# Reshaping a minibinder against a hemerythrin domain-containing protein

The target is a hemerythrin domain-containing protein from a Tissierellia bacterium: MNISNLTRQHEEIRACMDNVLNYISKNNLADSAADIAKELNMLAGKLKIHLISENDFLYPDLLKSSNLKVKELAEAYMDEMTSIGDKFMKYKDNYNTKTKIESNVDAFIRDTKETFQLLEVRLNKEDKELYPKL

The starting design is a minibinder of 69 residues: MDDDDDDEEELEIIYKKAMEMIIKELNKKASSSSKSDDDSEVINEEIDGLKDYADLELKMLLKELKKRK

The site on the target is mostly helical. It includes the hydrophobic residues Ile13, Met42, Ile49, Ile52 and Phe57, the basic residues Arg8, Lys38, Lys46, Lys48 and Lys92, and the acidic residues Glu12, Asp56 and Asp61. Polar side chains such as Gln9, Asn41, Thr97 and Thr99 lie among them.

All structures and outcomes here are predictions, with no binding measurements behind them. Each step makes one or more replacements in the binder and is compared with the working design, the best one so far.

## Step 1: glutamate 10 to tyrosine, glutamate 25 to glutamine, glycine 49 to tyrosine

Glu10 and Glu25 lie in the binder's first helix and Gly49 in its second. The starting design cannot be placed reliably on the target, so their contacts are unknown.

With these replacements the modelled interaction gets weaker. The variant's placement is also uncertain, which leaves no structural explanation, and the starting design stays.

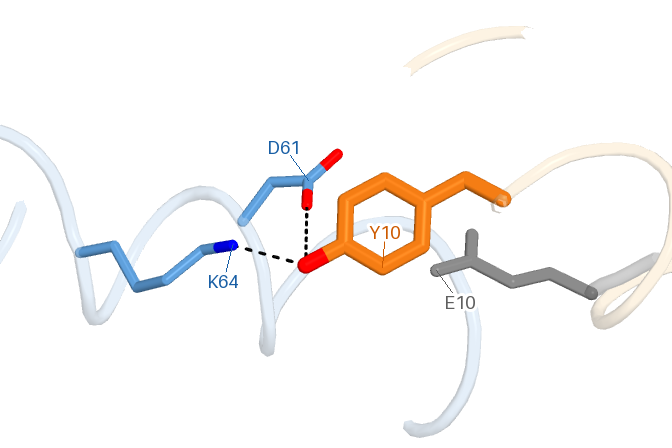
Glutamate 10 to tyrosine near target Asp61 and Lys64, with the old binder laid onto the new pose, the old side chain gray, the new one orange and target residues blue. In every panel, a dashed line is a polar contact in that particular model; the text goes by what most predictions agree on, which may be fewer bonds.

## Step 2: glutamate 10 to arginine, valine 42 to alanine

This pair reverses a charge in the first helix and trims a side chain in the second. Neither old residue has contacts that can be assigned.

The modelled interaction gets stronger, and both replacements enter the working design. The binder now has a defined pose, with Arg10 against target Phe57 and Ala42 grazing target Asn41, Asn96 and Thr97. Arginine may suit the aromatic ring and its acidic neighbours, or alanine may ease crowding, but their effects cannot be separated.

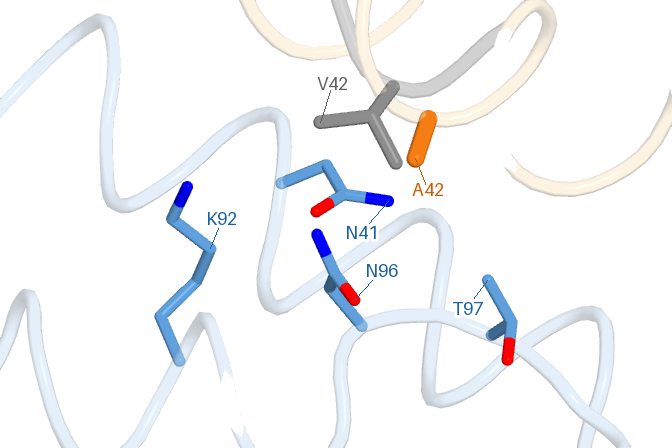
Valine 42 to alanine beside target Asn41, Lys92, Asn96 and Thr97.

## Step 3: isoleucine 13 to phenylalanine, aspartate 39 to proline

In the binder's first helix, Ile13 rests on target Phe57. Asp39, in the second, just reaches target Thr97 and Lys100.

The result is a much weaker modelled interaction, and the pair is dropped. No reliable pose remains. Proline lacks a backbone amide hydrogen and may disturb the helix, while phenylalanine may be too bulky.

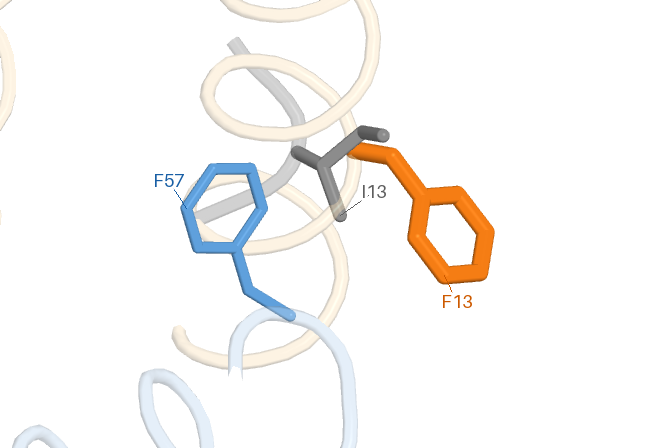
Isoleucine 13 to phenylalanine beside target Phe57.

## Step 4: arginine 10 to phenylalanine, isoleucine 14 to valine, glutamate 46 to arginine

The binder's Arg10 and Ile14 both lean on target Phe57. Its Glu46, in the second helix, touches target Ala44 and forms salt bridges with target Lys48 and Lys92.

The modelled interaction weakens, so the working design stands. The pose is again uncertain. Placing arginine near lysines plausibly causes repulsion, although altered packing around target Phe57 could contribute.

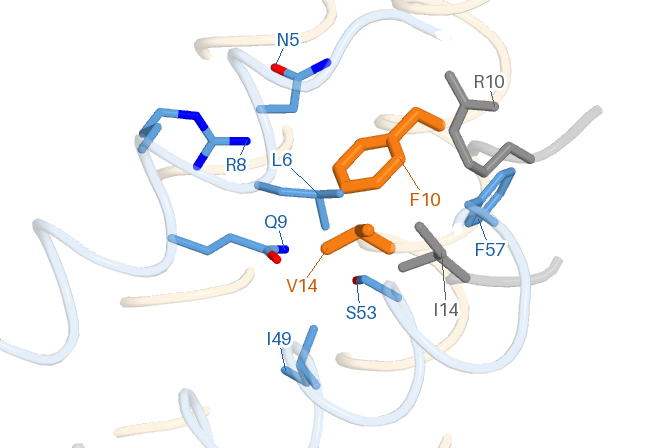
Arginine 10 to phenylalanine and isoleucine 14 to valine, with target residues including Arg8, Gln9, Ile49 and Phe57.

## Step 5: aspartate 7 to glutamine

Asp7 belongs to the acidic stretch at the binder's beginning and has no consistent contact with the target.

Removing its charge leaves the modelled interaction about the same, and the replacement is not kept. Gln7 finds no partner either, which probably explains the result. Elsewhere, binder Ala42 settles against target Asn96.

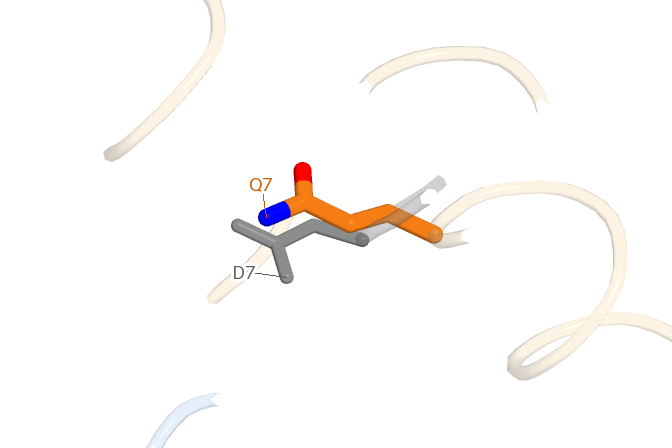
Aspartate 7 to glutamine, with no target residue close enough to draw.

## Step 6: glutamate 46 to lysine

This single replacement reverses the charge of the binder residue that touches target Ala44 and pairs with target Lys48 and Lys92.

The modelled interaction gets far weaker, and glutamate stays. The variant has no dependable pose. Because nothing else changes, the loss belongs to position 46, most likely because attraction to the target's lysines turns into repulsion.

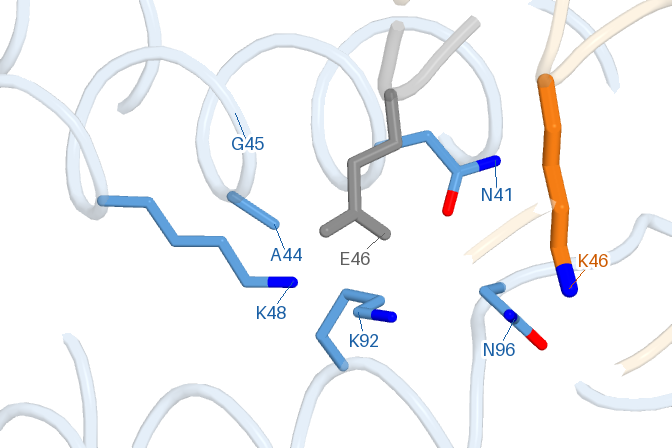
Glutamate 46 to lysine, with the variant laid onto the earlier pose near target Ala44, Lys48 and Lys92.

## Step 7: arginine 10 to leucine, tyrosine 53 to phenylalanine

Binder Arg10 lies against target Phe57. Tyr53, in the second helix, nestles among target Gln9, Glu12, Lys46, Ile49 and His50 and hydrogen-bonds to the backbone of that glutamine.

The modelled interaction is essentially unchanged, and neither replacement is adopted. Leu10 touches target Met1 and Phe57, while binder Ile14 loses its contact with that ring. Phe53 gives up the hydrogen bond but reaches target Ile13. Gains and losses may cancel.

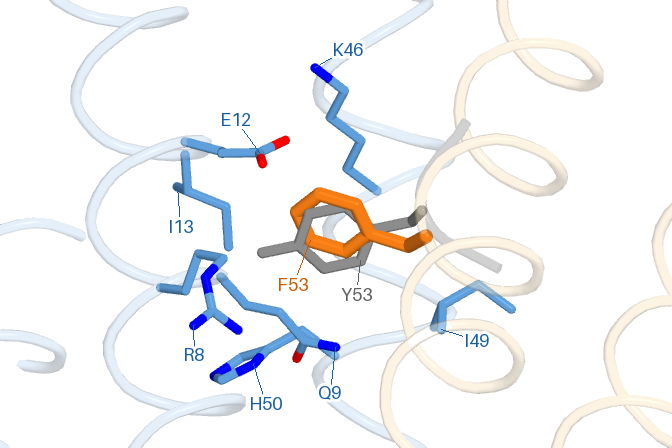
Tyrosine 53 to phenylalanine among target Gln9, Glu12, Ile13, Lys46, Ile49 and His50.

## Step 8: aspartate 38 to glutamate

Asp38, early in the binder's second helix, touches target Thr97. Glutamate keeps the charge and adds one methylene group.

This strengthens the modelled interaction and is carried forward. Glu38 still touches target Thr97 and now hydrogen-bonds to target Thr99, probably thanks to its longer reach.

The first helix also adjusts. Its Arg10 hydrogen-bonds to the backbone of target Phe57, and its Asp7 meets that residue while approaching the like-charged target Asp61. Binder Ile13 leaves target Phe57, and binder Lys17 leaves target Ile52 and Asp56.

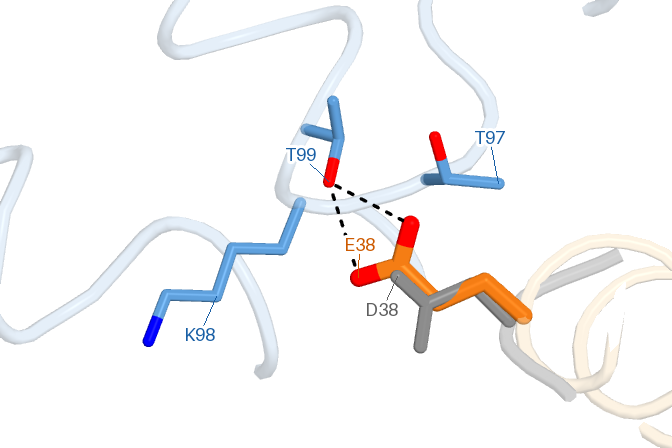
Aspartate 38 to glutamate beside target Thr97, Lys98 and Thr99.

## Step 9: glutamate 45 to tryptophan

In the binder's second helix, Glu45 lies against target Lys38 and Asn41 and hydrogen-bonds to the latter.

The modelled interaction holds roughly steady, so glutamate remains. Trp45 contacts target Ala37 and Lys38 without the hydrogen bond. The pose shifts, reversing the first-helix adjustments of step 8. There seems to be room for a large ring, but no net benefit.

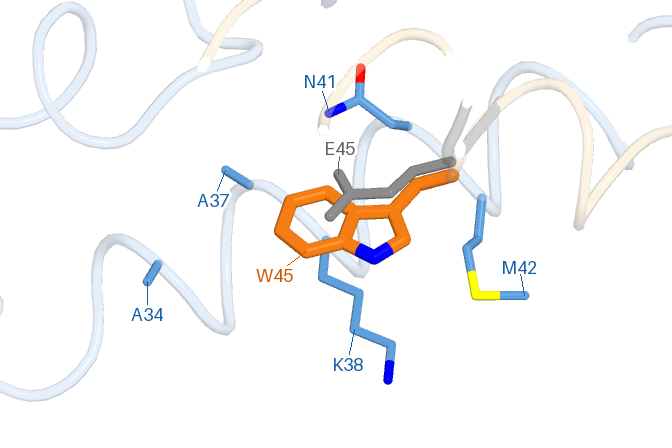
Glutamate 45 to tryptophan near target Ala37, Lys38, Asn41 and Met42.

## Step 10: isoleucine 14 to leucine, leucine 26 to lysine, aspartate 52 to asparagine

The binder's Ile14 sits against target Asp56 and Phe57. Its Leu26 only brushes target Lys48, as its Asp52 does target Met42.

Together these replacements make the modelled interaction much weaker, and all are discarded. Leu14 touches target Ile52 and Phe57, Lys26 and Asn52 have no stable partners, and binder Arg10 loses its backbone hydrogen bond. Changed packing or added positive charge near the target's lysines could matter, but the contacts do not clearly explain so large a loss.

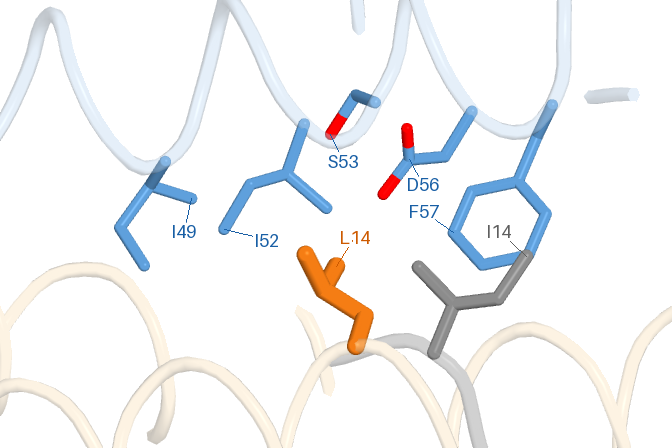
Isoleucine 14 to leucine near target Ile52, Ser53, Asp56 and Phe57.

## Step 11: leucine 11 to asparagine, glutamate 46 to glutamine

Binder Leu11 lies against target Phe57. Binder Glu46 touches target Asn41 and Ala44 and bridges to target Lys48 and Lys92.

A weaker modelled interaction follows, and the working design is retained. In a shifted pose, Asn11 scarcely reaches target Phe57, while Gln46 hydrogen-bonds to target Asn41 and the backbone of target Lys38. These bonds apparently cannot make up for the lost salt bridges and hydrophobic contact.

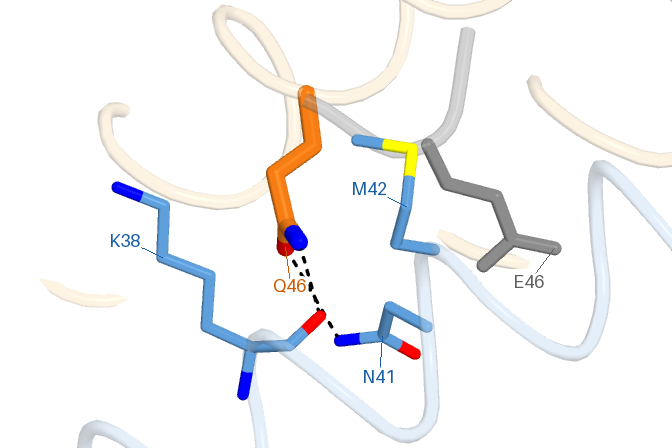
Glutamate 46 to glutamine near target Lys38, Asn41 and Met42, with the old binder laid onto the new pose.

## Step 12: leucine 26 to phenylalanine, aspartate 52 to threonine

Both binder residues are peripheral, with Leu26 grazing target Lys48 and Asp52 grazing target Met42.

The modelled interaction gets weaker, and the pair is set aside. Neither new side chain holds a contact, and the changes elsewhere match step 10. Both steps remove binder Leu26 and the charge of binder Asp52, so either may matter more than its light contact suggests.

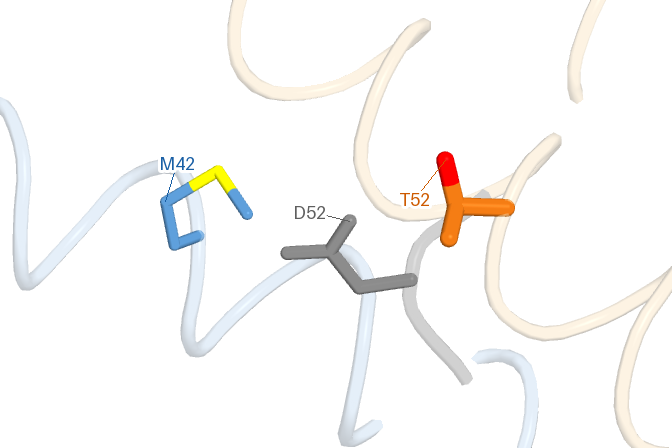
Aspartate 52 to threonine beside target Met42.

## Step 13: leucine 11 to phenylalanine, isoleucine 14 to leucine, glutamate 45 to serine

The binder's Leu11 and Ile14 meet target Phe57, with Ile14 also touching target Asp56. Its Glu45 engages target Lys38 and Asn41.

This combination weakens the modelled interaction and is not kept. As the pose shifts, Phe11 makes no lasting contact and Leu14 trades target Asp56 for Ile52. Ser45 keeps its neighbours but loses the hydrogen bond. Any of these changes could be responsible.

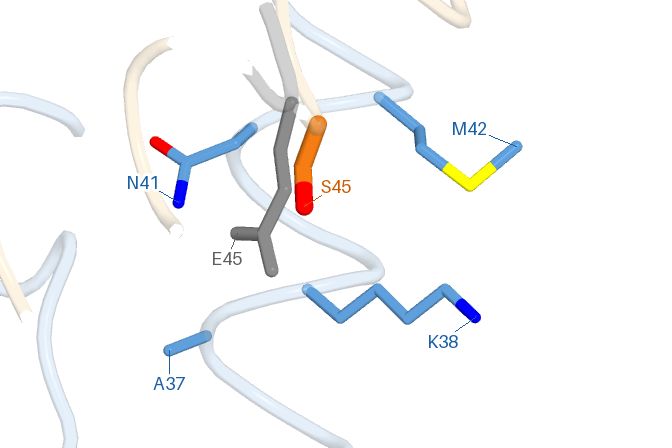
Glutamate 45 to serine near target Ala37, Lys38, Asn41 and Met42.

## Step 14: glutamate 57 to aspartate

Glu57, in the binder's second helix, forms a salt bridge with target Arg8 and both touches and hydrogen-bonds to target Gln9.

With the shorter acid the modelled interaction gets weaker, so glutamate stays. Asp57 makes the same contacts, which therefore do not explain the loss. Keeping them with less reach may displace other parts of the binder, whose Tyr15 loses a hydrogen bond to target Gln9.

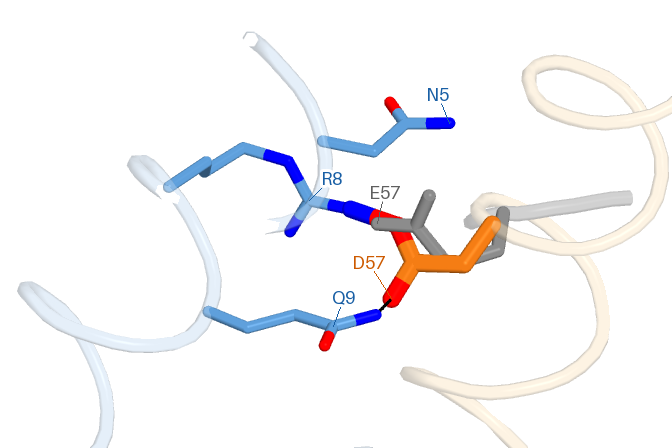
Glutamate 57 to aspartate beside target Asn5, Arg8 and Gln9.

## Step 15: aspartate 7 to glutamine, tyrosine 53 to phenylalanine

Binder Asp7 now touches target Phe57 and sits near target Asp61. Binder Tyr53 contacts target Gln9, Glu12, Lys46 and Ile49, with a hydrogen bond to that glutamate.

The modelled interaction grows stronger, and both replacements join the working design. In a shifted pose, Gln7 has no steady partner and Phe53 adds target Ile13 and His50. The binder's Ile13 and Lys17 regain their earlier contacts, while its Arg10 loses its polar contacts and its Leu11 leaves target Phe57.

Neither step 5 nor step 7 gained from these replacements, but the background has changed. There may now be a repulsion for glutamine to relieve, alongside fuller packing of the ring.

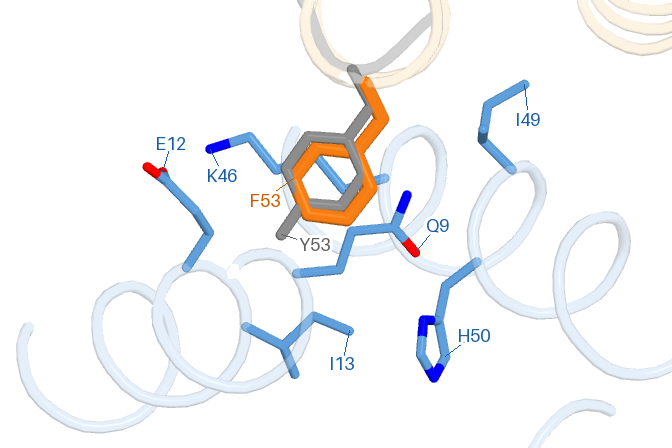
Tyrosine 53 to phenylalanine surrounded by target Gln9, Glu12, Ile13, Lys46, Ile49 and His50.

## Step 16: arginine 10 to phenylalanine, alanine 42 to leucine

The binder's Arg10 rests on target Phe57, and its Ala42 lightly meets target Asn41, Asn96 and Thr97.

The modelled interaction becomes far weaker, and both replacements are rejected. The binder can no longer be placed reliably. Leucine may be too large for a close approach, or phenylalanine may substitute poorly for arginine. As in step 2, the two positions change together.

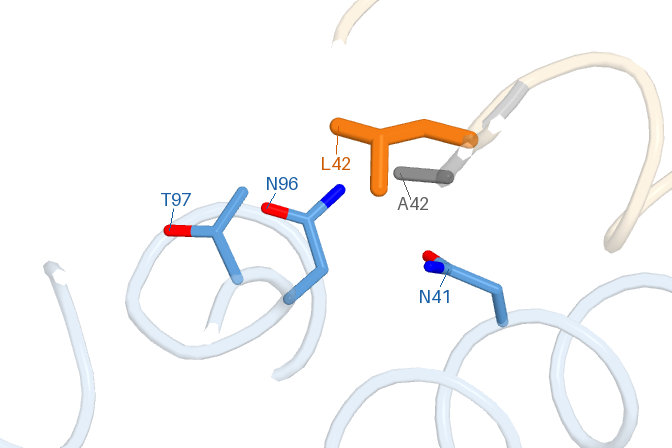
Alanine 42 to leucine beside target Asn41, Asn96 and Thr97.

## Step 17: tyrosine 15 to leucine, alanine 30 to leucine, leucine 61 to isoleucine

Tyr15 and Ala30 lie in the binder's first helix and Leu61 in its second. None consistently touches the target in the working design.

The modelled interaction gets stronger, and all three are kept. Leu15 skims target Ile49, Ile52 and Ser53, while the other two still lack steady contacts. Binder Gln7 now touches target Phe57 and hydrogen-bonds to target Asp61. The binder's Arg10 recovers its backbone hydrogen bond as its Ile13 and Lys17 lose their contacts again. The benefit may be indirect, through the way the helices settle.

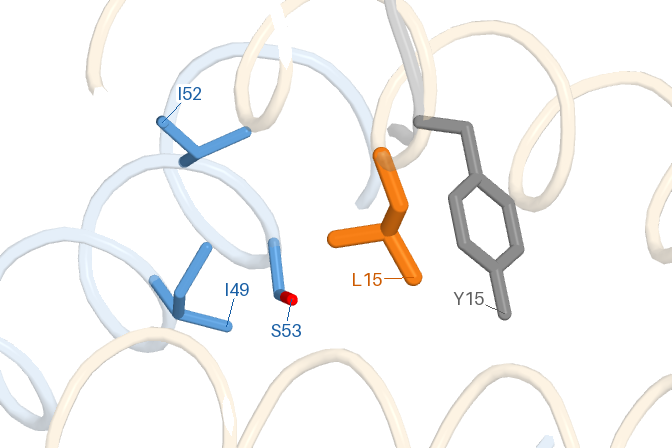
Tyrosine 15 to leucine near target Ile49, Ile52 and Ser53, with the old binder laid onto the new pose.

## Step 18: glutamate 45 to glutamine, glutamate 64 to glutamine

Binder Glu45 touches target Lys38 and hydrogen-bonds to target Asn41. Glu64, late in the second helix, has no regular partner.

Neutralising both weakens the modelled interaction, so the glutamates remain. Gln45 keeps the hydrogen bond and Gln64 just reaches target Asn2, but the binder's Gln7 and Arg10 lose their hydrogen bonds. That rearrangement, or less attraction to the target's basic residues, could account for the result.

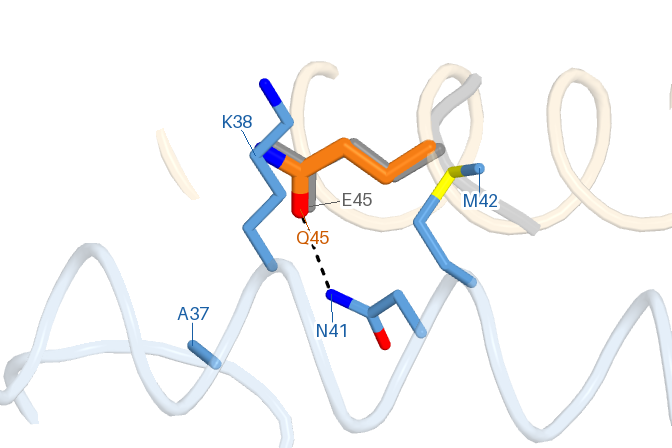
Glutamate 45 to glutamine near target Ala37, Lys38, Asn41 and Met42.

## What this target wants from a binder

The best design carries the replacements from steps 2, 8, 15 and 17, and its modelled interaction is far stronger than the start's, with a confidently predicted interface.

Its sequence is: MDDDDDQEERLEIILKKAMEMIIKELNKKLSSSSKSDEDSEAINEEIDGLKDFADLELKMILKELKKRK

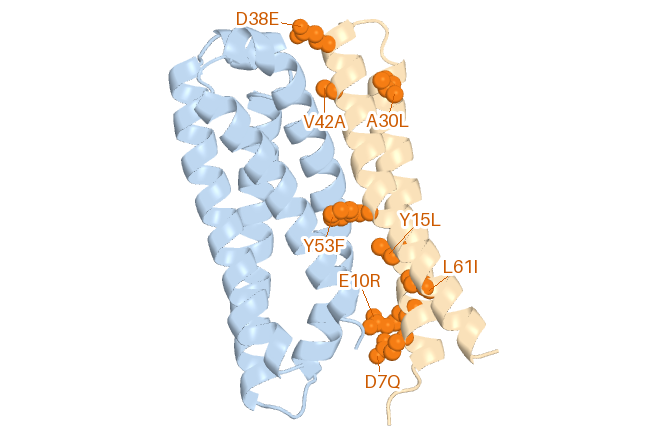
The final complex, with the target pale blue, the binder pale orange and side chains that differ from the start shown as orange spheres.

The predictions favor well-placed glutamates along the binder's second helix. Glu46 pairs with target Lys48 and Lys92, Glu38 reaches target Thr99, and Glu57 hydrogen-bonds to target Gln9. Single replacements support all three, pointing to charge at position 46 and length at positions 38 and 57.

They also favor a hydrophobic centre, with binder Leu50, Phe53 and Ala54 around target Ile49, and binder Ala18 on target Ile52. The binder's Gln7, Arg10, Leu11 and Ile14 surround target Phe57, the first two also making polar contacts with target Asp61. A small residue at binder position 42 and leucine at 15 belong to favored combinations, though neither is tested alone.

The clearest thing to avoid, by these predictions, is positive charge at binder position 46, followed by shorter acids at 38 and 57. Combined replacements also caution against proline at 39, bulk at 42, aromatic rings at 10, substitutes for Leu11 or Ile14, and loss of Leu26 or Asp52, although the individual cost of each remains uncertain.